# A nanobody against a molybdopterin synthase sulfur carrier

The sulfur carrier subunit of molybdopterin synthase from Ruficoccus amylovorans poses a problem of mixed chemistry. Exposed hydrophobic side chains lie beside an arginine, several acids and a glycine-rich tail, so a binder must cover greasy surface without stranding polar groups. The structures and binding outcomes described here were all computed, not measured.

Target: MKQIKILYFGQLRQARGLAEETVNTPAETLAELFTLQSASHGLTLASRHLKMARNDEFCPPAEALCDGDTVAFLPPVCGG

Starting nanobody: QVKLEESGGGLVQAGGSLRLSCAASGSTSGINYMGWFRQAPGKEREFVADINLVEDETYYADSVKGRFTIYRDNYKNTVYLQMNSLKPEDTAVYYCNAQDYLSVKEYWGQGTQVTVSS

A model of the two together, with the target as the first chain:
């Protein structure tokens, strides 16, 4: 289990109701963490256009998580 | 570097109104969202409302829809939260938030206390 701080950007923070939260997670990668969080909280945004960042730097979804990391999930900034 | 300066909090009776202001200064060109969160004692800092500054689109938590209005000043990096029909359960510290997608950063104000007495 790792302790991870999650930052929700844009529409994700609207859907989650929180801008950030800290979780204990078995997830090994950012993509895995997003999948778990989406399942837990009904975050139904399409993930194929989602950007991810680890410790304030954009990174591939497959990047490994470390205990104490801050992770950001950034959906597109776009209108209808 | 972005700084957020909040104002407008205070004590008000139930049914009253307040307007919060949040002015953003510094390197603001990457800010795509600004909004308001609130935190009551012993609770998490929860979403109240935000505005997408690219699309001018607003979104509200269910608990405040129809009572609160978020809007921006077109000439300044300032966002307002008009709070009408205030209830005791709206009592909290209200925090301004800004999200910068270019730098993958978010910024918080220091908070302004809103107290609604019955």
């Amino acid at each position: 289990m790792k302790q991870i701080k999650i930052l929700y950007f844009g529409q994700l923070r609207q859907a989650r109701g929180l801008a950030e939260e800290t979780v204990n997670t078995p997830a090994e990668t950012l993509a895995e963490l997003f999948t778990l969080q989406s399942a837990s909280h009904g975050l139904t945004l399409a993930s194929r256009h989602l950007k991810m960042a680890r410790n304030d730097e954009f990174c591939p979804p497959a990047e490994a998580l470390c205990d104490g990391d801050t992770v950001a999930f950034l959906p597109p900034v776009c209108g209808g | 570097q972005v700084k957020l300066e909040e104002s407008g909090g205070g004590l008000v009776q139930a049914g009253g109104s307040l307007r919060l202001s949040c002015a953003a200064s510094g390197s603001t060109s990457g800010i795509n969202y600004m909004g308001w969160f609130r935190q009551a004692p012993g609770k998490e800092r929860e979403f109240v409302a935000d505005i997408n500054l690219v699309e001018d689109e607003t979104y509200y938590a269910d608990s405040v829809k129809g009572r609160f209005t978020i809007y921006r000043d077109n000439y300044k990096n300032t966002v307002y939260l008009q709070m009408n029909s205030l209830k005791p359960e709206d009592t909290a510290v209200y925090y301004c938030n800004a999200q910068d997608y270019l730098s993958v950063k978010e910024y918080w104000g220091q908070g302004t206390q809103v107290t609604v007495s019955s």

Numbering is sequential along each chain, not by an antibody scheme. Mutations are always in the binder, and each variant was built on the running best and compared with it.

## CDR3 and the surrounding contacts

The first variant was Q99->L. This CDR3 glutamine hydrogen-bonded to the backbone of target Y8 and G10 and lay against F9 and R13. The mutation was predicted to make binding far weaker, and no reliable complex emerged. Leucine probably left those backbone groups without a partner.

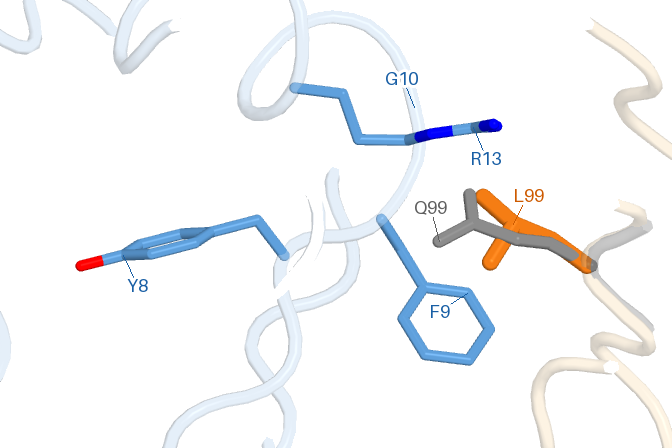
Q99->L near target Y8, F9, G10 and R13, with the old side chain gray, the new one orange and target residues blue. These views use one predicted model apiece and draw its polar contacts as dashes; the description keeps to bonds found in a majority of the models.

E55->L + V104->N changed a CDR2 glutamate that touched target C78 and bonded to the G79 backbone, and a CDR3 valine resting on target A53, F58 and L74. Predicted binding deteriorated sharply, with no convincing docking. An amide would suit the valine's hydrophobic patch poorly, though either mutation could have been responsible.

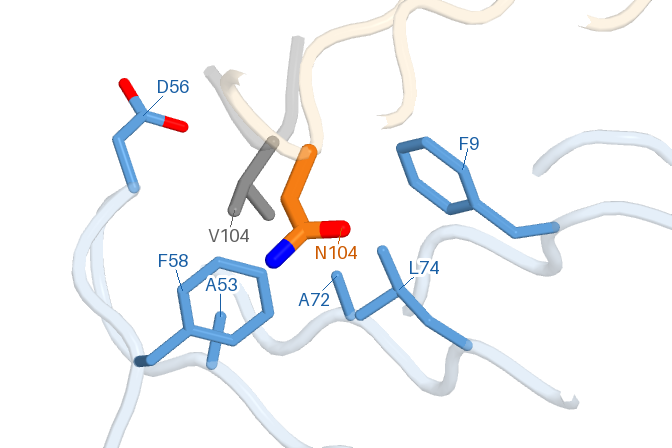
V104->N, overlaid on the earlier pose, near target A53, F58 and L74.

In Y33->S + N97->L, the CDR1 tyrosine had covered target G10 and the CDR3 asparagine had hydrogen-bonded to target R13. Binding was presumably much reduced, and the model could not place the nanobody with confidence. Depriving the arginine of a polar partner is one possible cause.

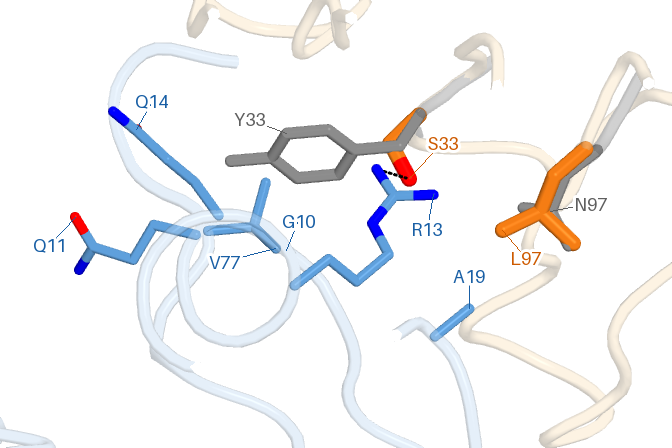
Y33->S + N97->L near target G10 and R13.

## The helix and the hydrophobic patch

Y59->N replaced a CDR2 tyrosine lying against Q14 in the target's helix. Set against the running best, its computed binding was about the same. Asparagine still touched Q14, which traded binder D50 for the binder's Y60 backbone as a partner. The ring appeared dispensable, but the starting design stayed.

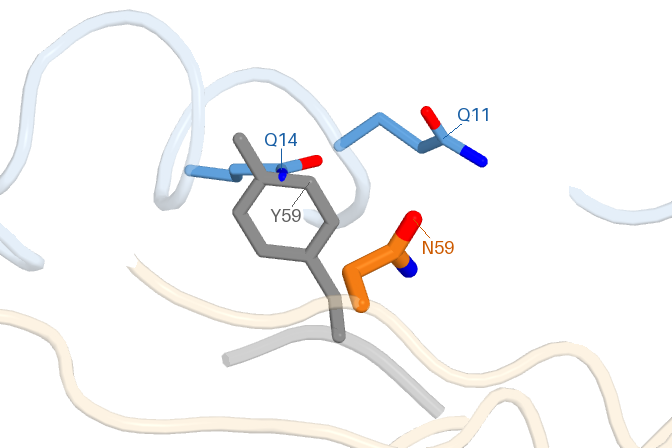
Y59->N beside target Q11 and Q14.

For V104->M, at the valine on target A53, F58 and L74, the prediction was worse binding. Methionine kept A53 and F58 but left L74 for the target's acidic D56 and E57. The longer chain seems to have overshot the patch.

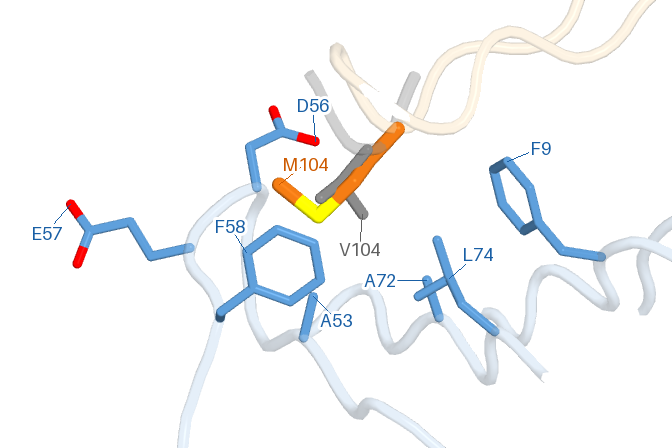
V104->M among target A53, D56, E57, F58 and L74.

Y33->E + Y59->K + K105->Y altered the tyrosines on target G10 and Q14, along with a lysine salt-bridged to target D56. Together they lowered predicted affinity. E33 still met G10 and K59 reached target Q11 and Q14, but Y105 only grazed target F9 and D56. The lost salt bridge may have contributed, though nothing isolated it.

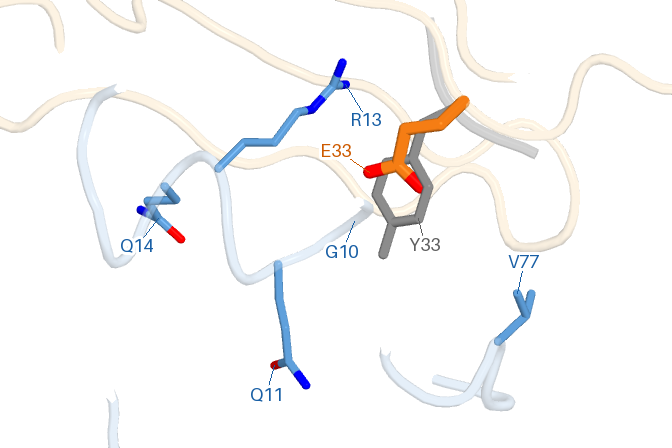
Y33->E near target G10, Q11 and R13.

## The tail and the edge of the sheet

E55->K reversed the charge of the residue touching target C78 and the G79 backbone. The mutation was expected to make binding tighter, and this variant became the running best. Lysine kept C78 and lost the hydrogen bond, so the contacts do not explain the gain. Removing an acid near the target's C-terminal carboxylate may have helped.

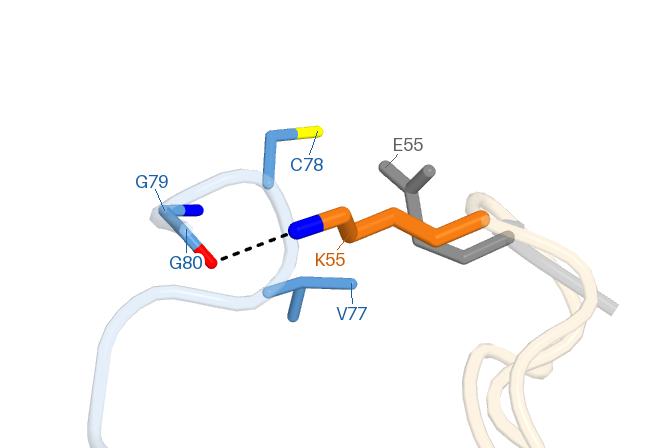
E55->K beside target V77, C78, G79 and G80.

Y101->V shortened a CDR3 residue that spanned target F9, L74 and V77 and bonded to the G10 backbone. Modelled binding deteriorated. Valine touched the same three side chains without the hydrogen bond, and binder K105 lost its salt bridge. Valine was probably too small to fill the space.

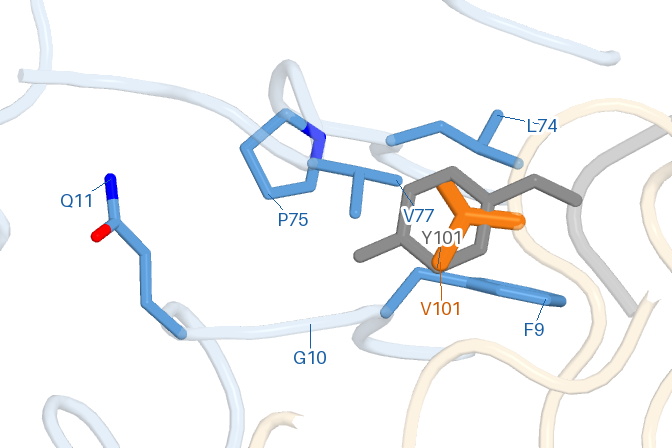
Y101->V among target F9, G10, L74 and V77.

N32->Y + E106->H changed an asparagine on target V77 and a glutamate close to the like charge of target E20. Binding was predicted to be reduced. Y32 stayed on V77, while H106 packed against target L7, F9 and A19 and bonded to E20 and the Y8 backbone. Binder Q99 lost its own bond to Y8, so the new contacts may have come at the expense of existing ones.

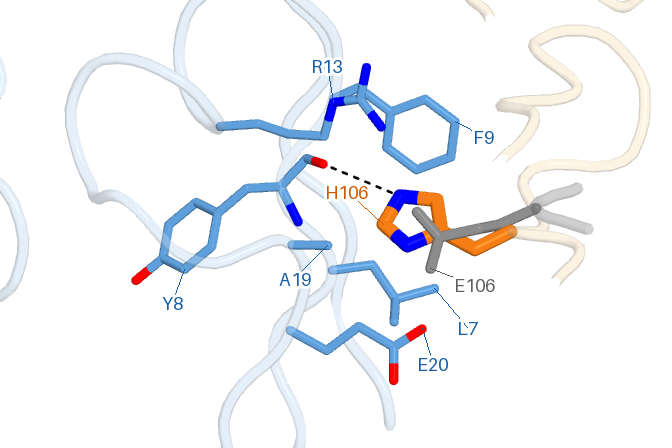
E106->H near target L7, Y8, F9, A19 and E20.

N52->L + D100->N + E106->Q involved an asparagine bonded to the target's V77 backbone, an aspartate grazing target F9, and the same glutamate near E20. Computed binding was superior, and all three mutations were carried forward. L52 packed against V77, N100 still only brushed F9, and Q106 hydrogen-bonded to E20. Binder Q99 also gained a bond to target R13. Relieved repulsion and a hydrophobic partner for V77 were both plausible causes.

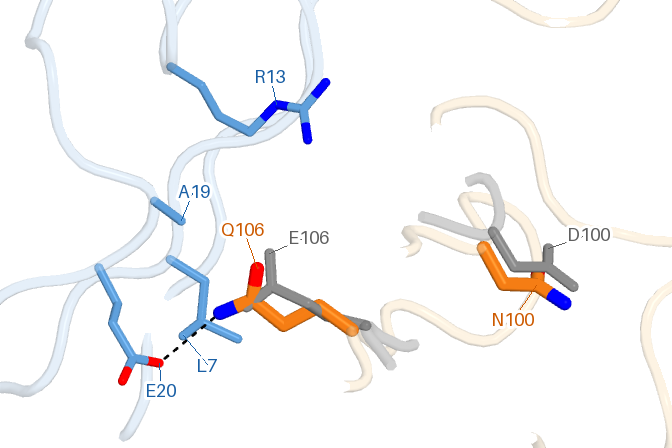
E106->Q + D100->N, with target L7, R13, A19 and E20.

## Around the target's arginine and phenylalanine

In D50->Q + N97->W + N100->V, the aspartate had salt-bridged to target R13 and bonded to Q14, N97 had also bonded to R13, and N100 had skimmed target F9. The prediction was far worse, with no dependable pose. Removing a charge and adding a bulky ring probably disrupted the arginine's polar surroundings.

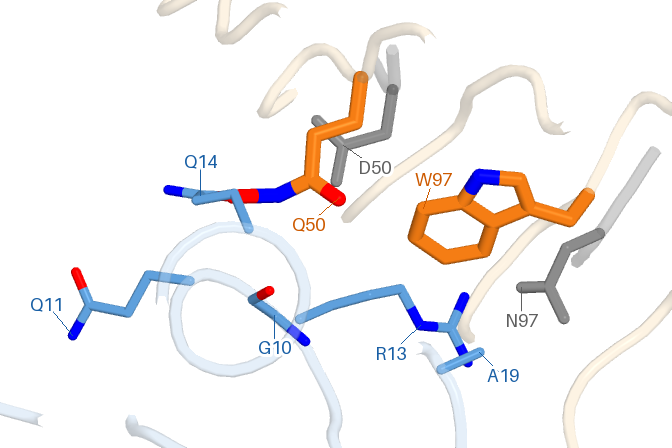
D50->Q + N97->W near target R13 and Q14.

Q99->F + V104->D + Q106->L replaced the glutamine bonded to target Y8, G10 and R13, the valine on target F9, A53, F58 and L74, and the glutamine bonded to target E20. Predicted affinity fell steeply, and no credible complex formed. Each mutation plausibly mismatched its site, putting hydrocarbon against polar groups or charge against hydrocarbon.

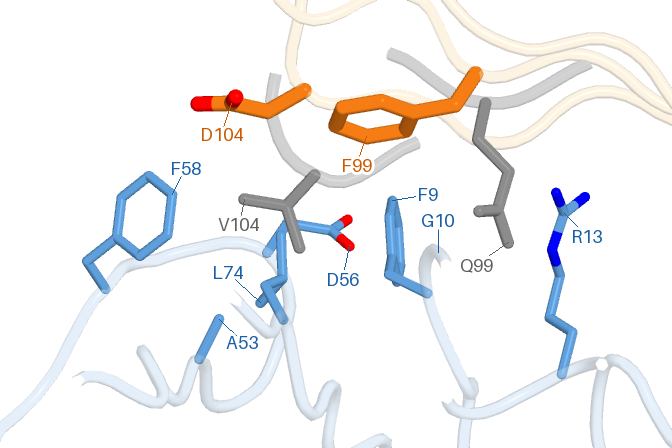
V104->D + Q99->F, overlaid on the earlier pose, near target F9, R13, F58 and L74.

N32->A + Y59->N + Y101->M changed a marginal contact with target V77, the tyrosine on target Q14, and the tyrosine that covered target F9, L74 and V77 and bonded to the G10 and P75 backbone. Binding was expected to be little different, and the running best stayed. A32 made no lasting contact, N59 kept Q14, and M101 lay across F9, G10, L74 and P75. Packing apparently compensated for the lost hydrogen bonds.

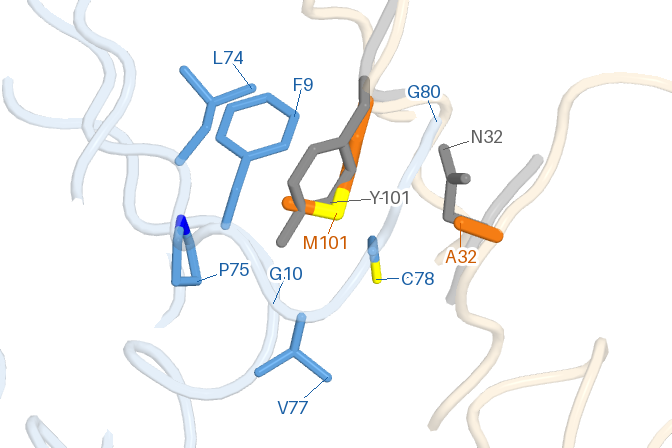
Y101->M + N32->A near target F9, L74, P75 and V77.

## CDR2 and CDR3 across the site

Y33->S + L52->I + K55->R altered the residues on target G10, on V77 and just reaching C78, respectively. Predicted binding deteriorated. S33 bonded to target R13 and R55 to the target's G79 backbone, but I52 lost steady contact and binder D50 released target Q14. The new hydrogen bonds may not have repaid the lost packing.

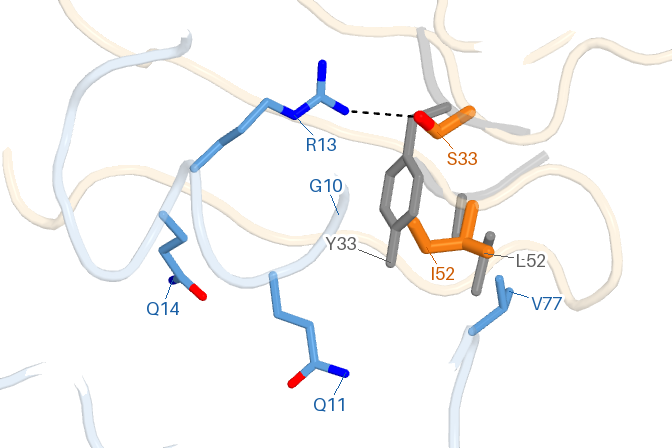
Y33->S + L52->I near target G10, R13 and V77.

D50->S + V104->P replaced the aspartate holding target R13 and Q14 and the valine on the hydrophobic patch. Binding was presumably greatly reduced, with no trustworthy placement. Serine cannot form the salt bridge and proline could have distorted CDR3, so either might have sufficed.

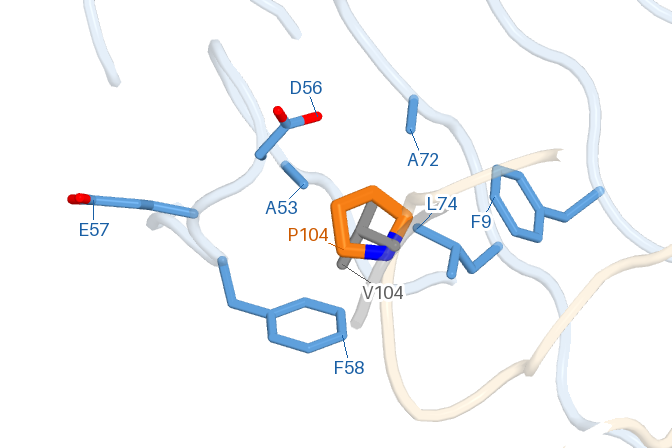
V104->P, overlaid on the earlier pose, near target A53, F58 and L74.

Y101->M was then made alone, at the tyrosine spanning target F9, L74 and V77. Its computed binding was essentially indistinguishable, and it was not kept. Methionine covered all three plus G10 and P75, although binder K105 lost its salt bridge. Since valine had fared worse here, reach seemed to matter more than aromaticity or hydrogen bonding.

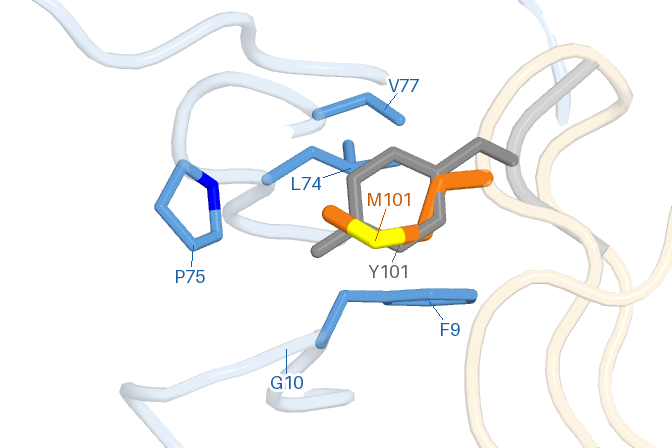
Y101->M among target F9, G10, L74, P75 and V77.

For D50->S + L52->F, which changed the partner of target R13 and Q14 and the leucine on target V77, the prediction was far worse binding and an unresolved pose. Phenylalanine might have crowded the tail, but every variant lacking D50 had fared this badly, pointing toward the salt bridge.

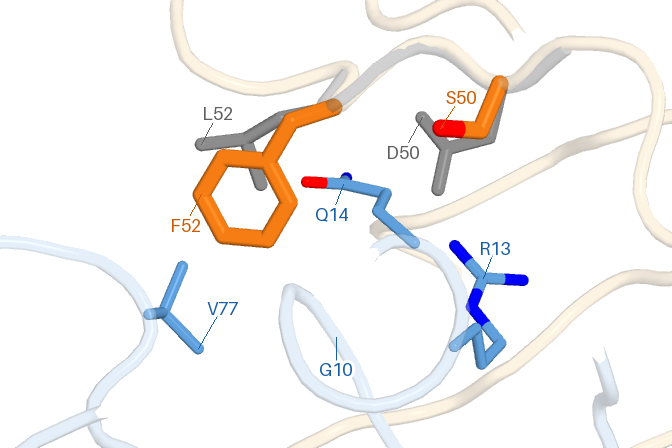
D50->S + L52->F, overlaid on the earlier pose, near target R13, Q14 and V77.

Q99->D + Y101->M changed the glutamine bonded to target Y8, G10 and R13 and the tyrosine over target F9, L74 and V77. The pair raised predicted affinity and became the running best. D99 kept the G10 bond and salt-bridged to R13, M101 packed as it had alone, and binder Q106 moved from target E20 to the Y8 backbone. Because methionine alone had been neutral, the gain probably came from the aspartate, perhaps with methionine's help.

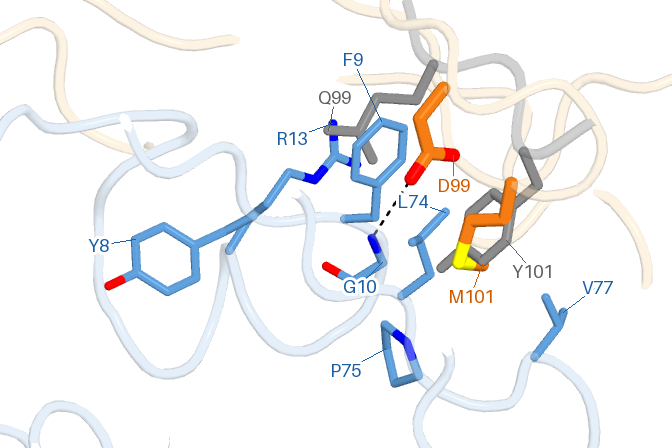
Y101->M + Q99->D near target Y8, F9, G10, R13 and L74.

## What the site asks of a binder

The best design carried N52->L + E55->K + Q99->D + D100->N + Y101->M + E106->Q. It had a confidently modelled interface and was predicted to bind far better than the start.

Final nanobody: QVKLEESGGGLVQAGGSLRLSCAASGSTSGINYMGWFRQAPGKEREFVADILLVKDETYYADSVKGRFTIYRDNYKNTVYLQMNSLKPEDTAVYYCNADNMLSVKQYWGQGTQVTVSS

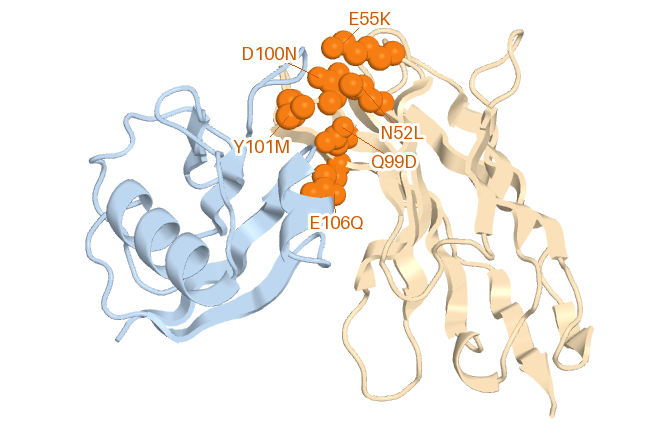
The final complex, target pale blue and binder pale orange, with side chains that differ from the start as orange spheres.

The predictions favor a polar, acidic setting for target R13: aspartates at binder positions 50 and 99, supported by N97. Position 99 also serves the target's G10 backbone, and leucine there was enough to undo the modelled complex. The case for D50 and N97 rests on combined mutations.

On the hydrophobic surface, they favor a long methionine or tyrosine at binder 101, over target F9, L74 and V77, and a compact valine at 104, against target A53 and F58. Leucine at 52 appears to suit target V77. At the margins, they prefer lysine to glutamate at binder 55, near the tail, and probably neutral glutamine at 106, near target E20. Binder position 59 tolerated a smaller residue.

They argue against hydrophobic replacements for the arginine's polar partners, against shrinking 101, and against lengthening 104 or, less certainly, making it polar. Extra hydrogen bonds alone did not ensure better predicted binding.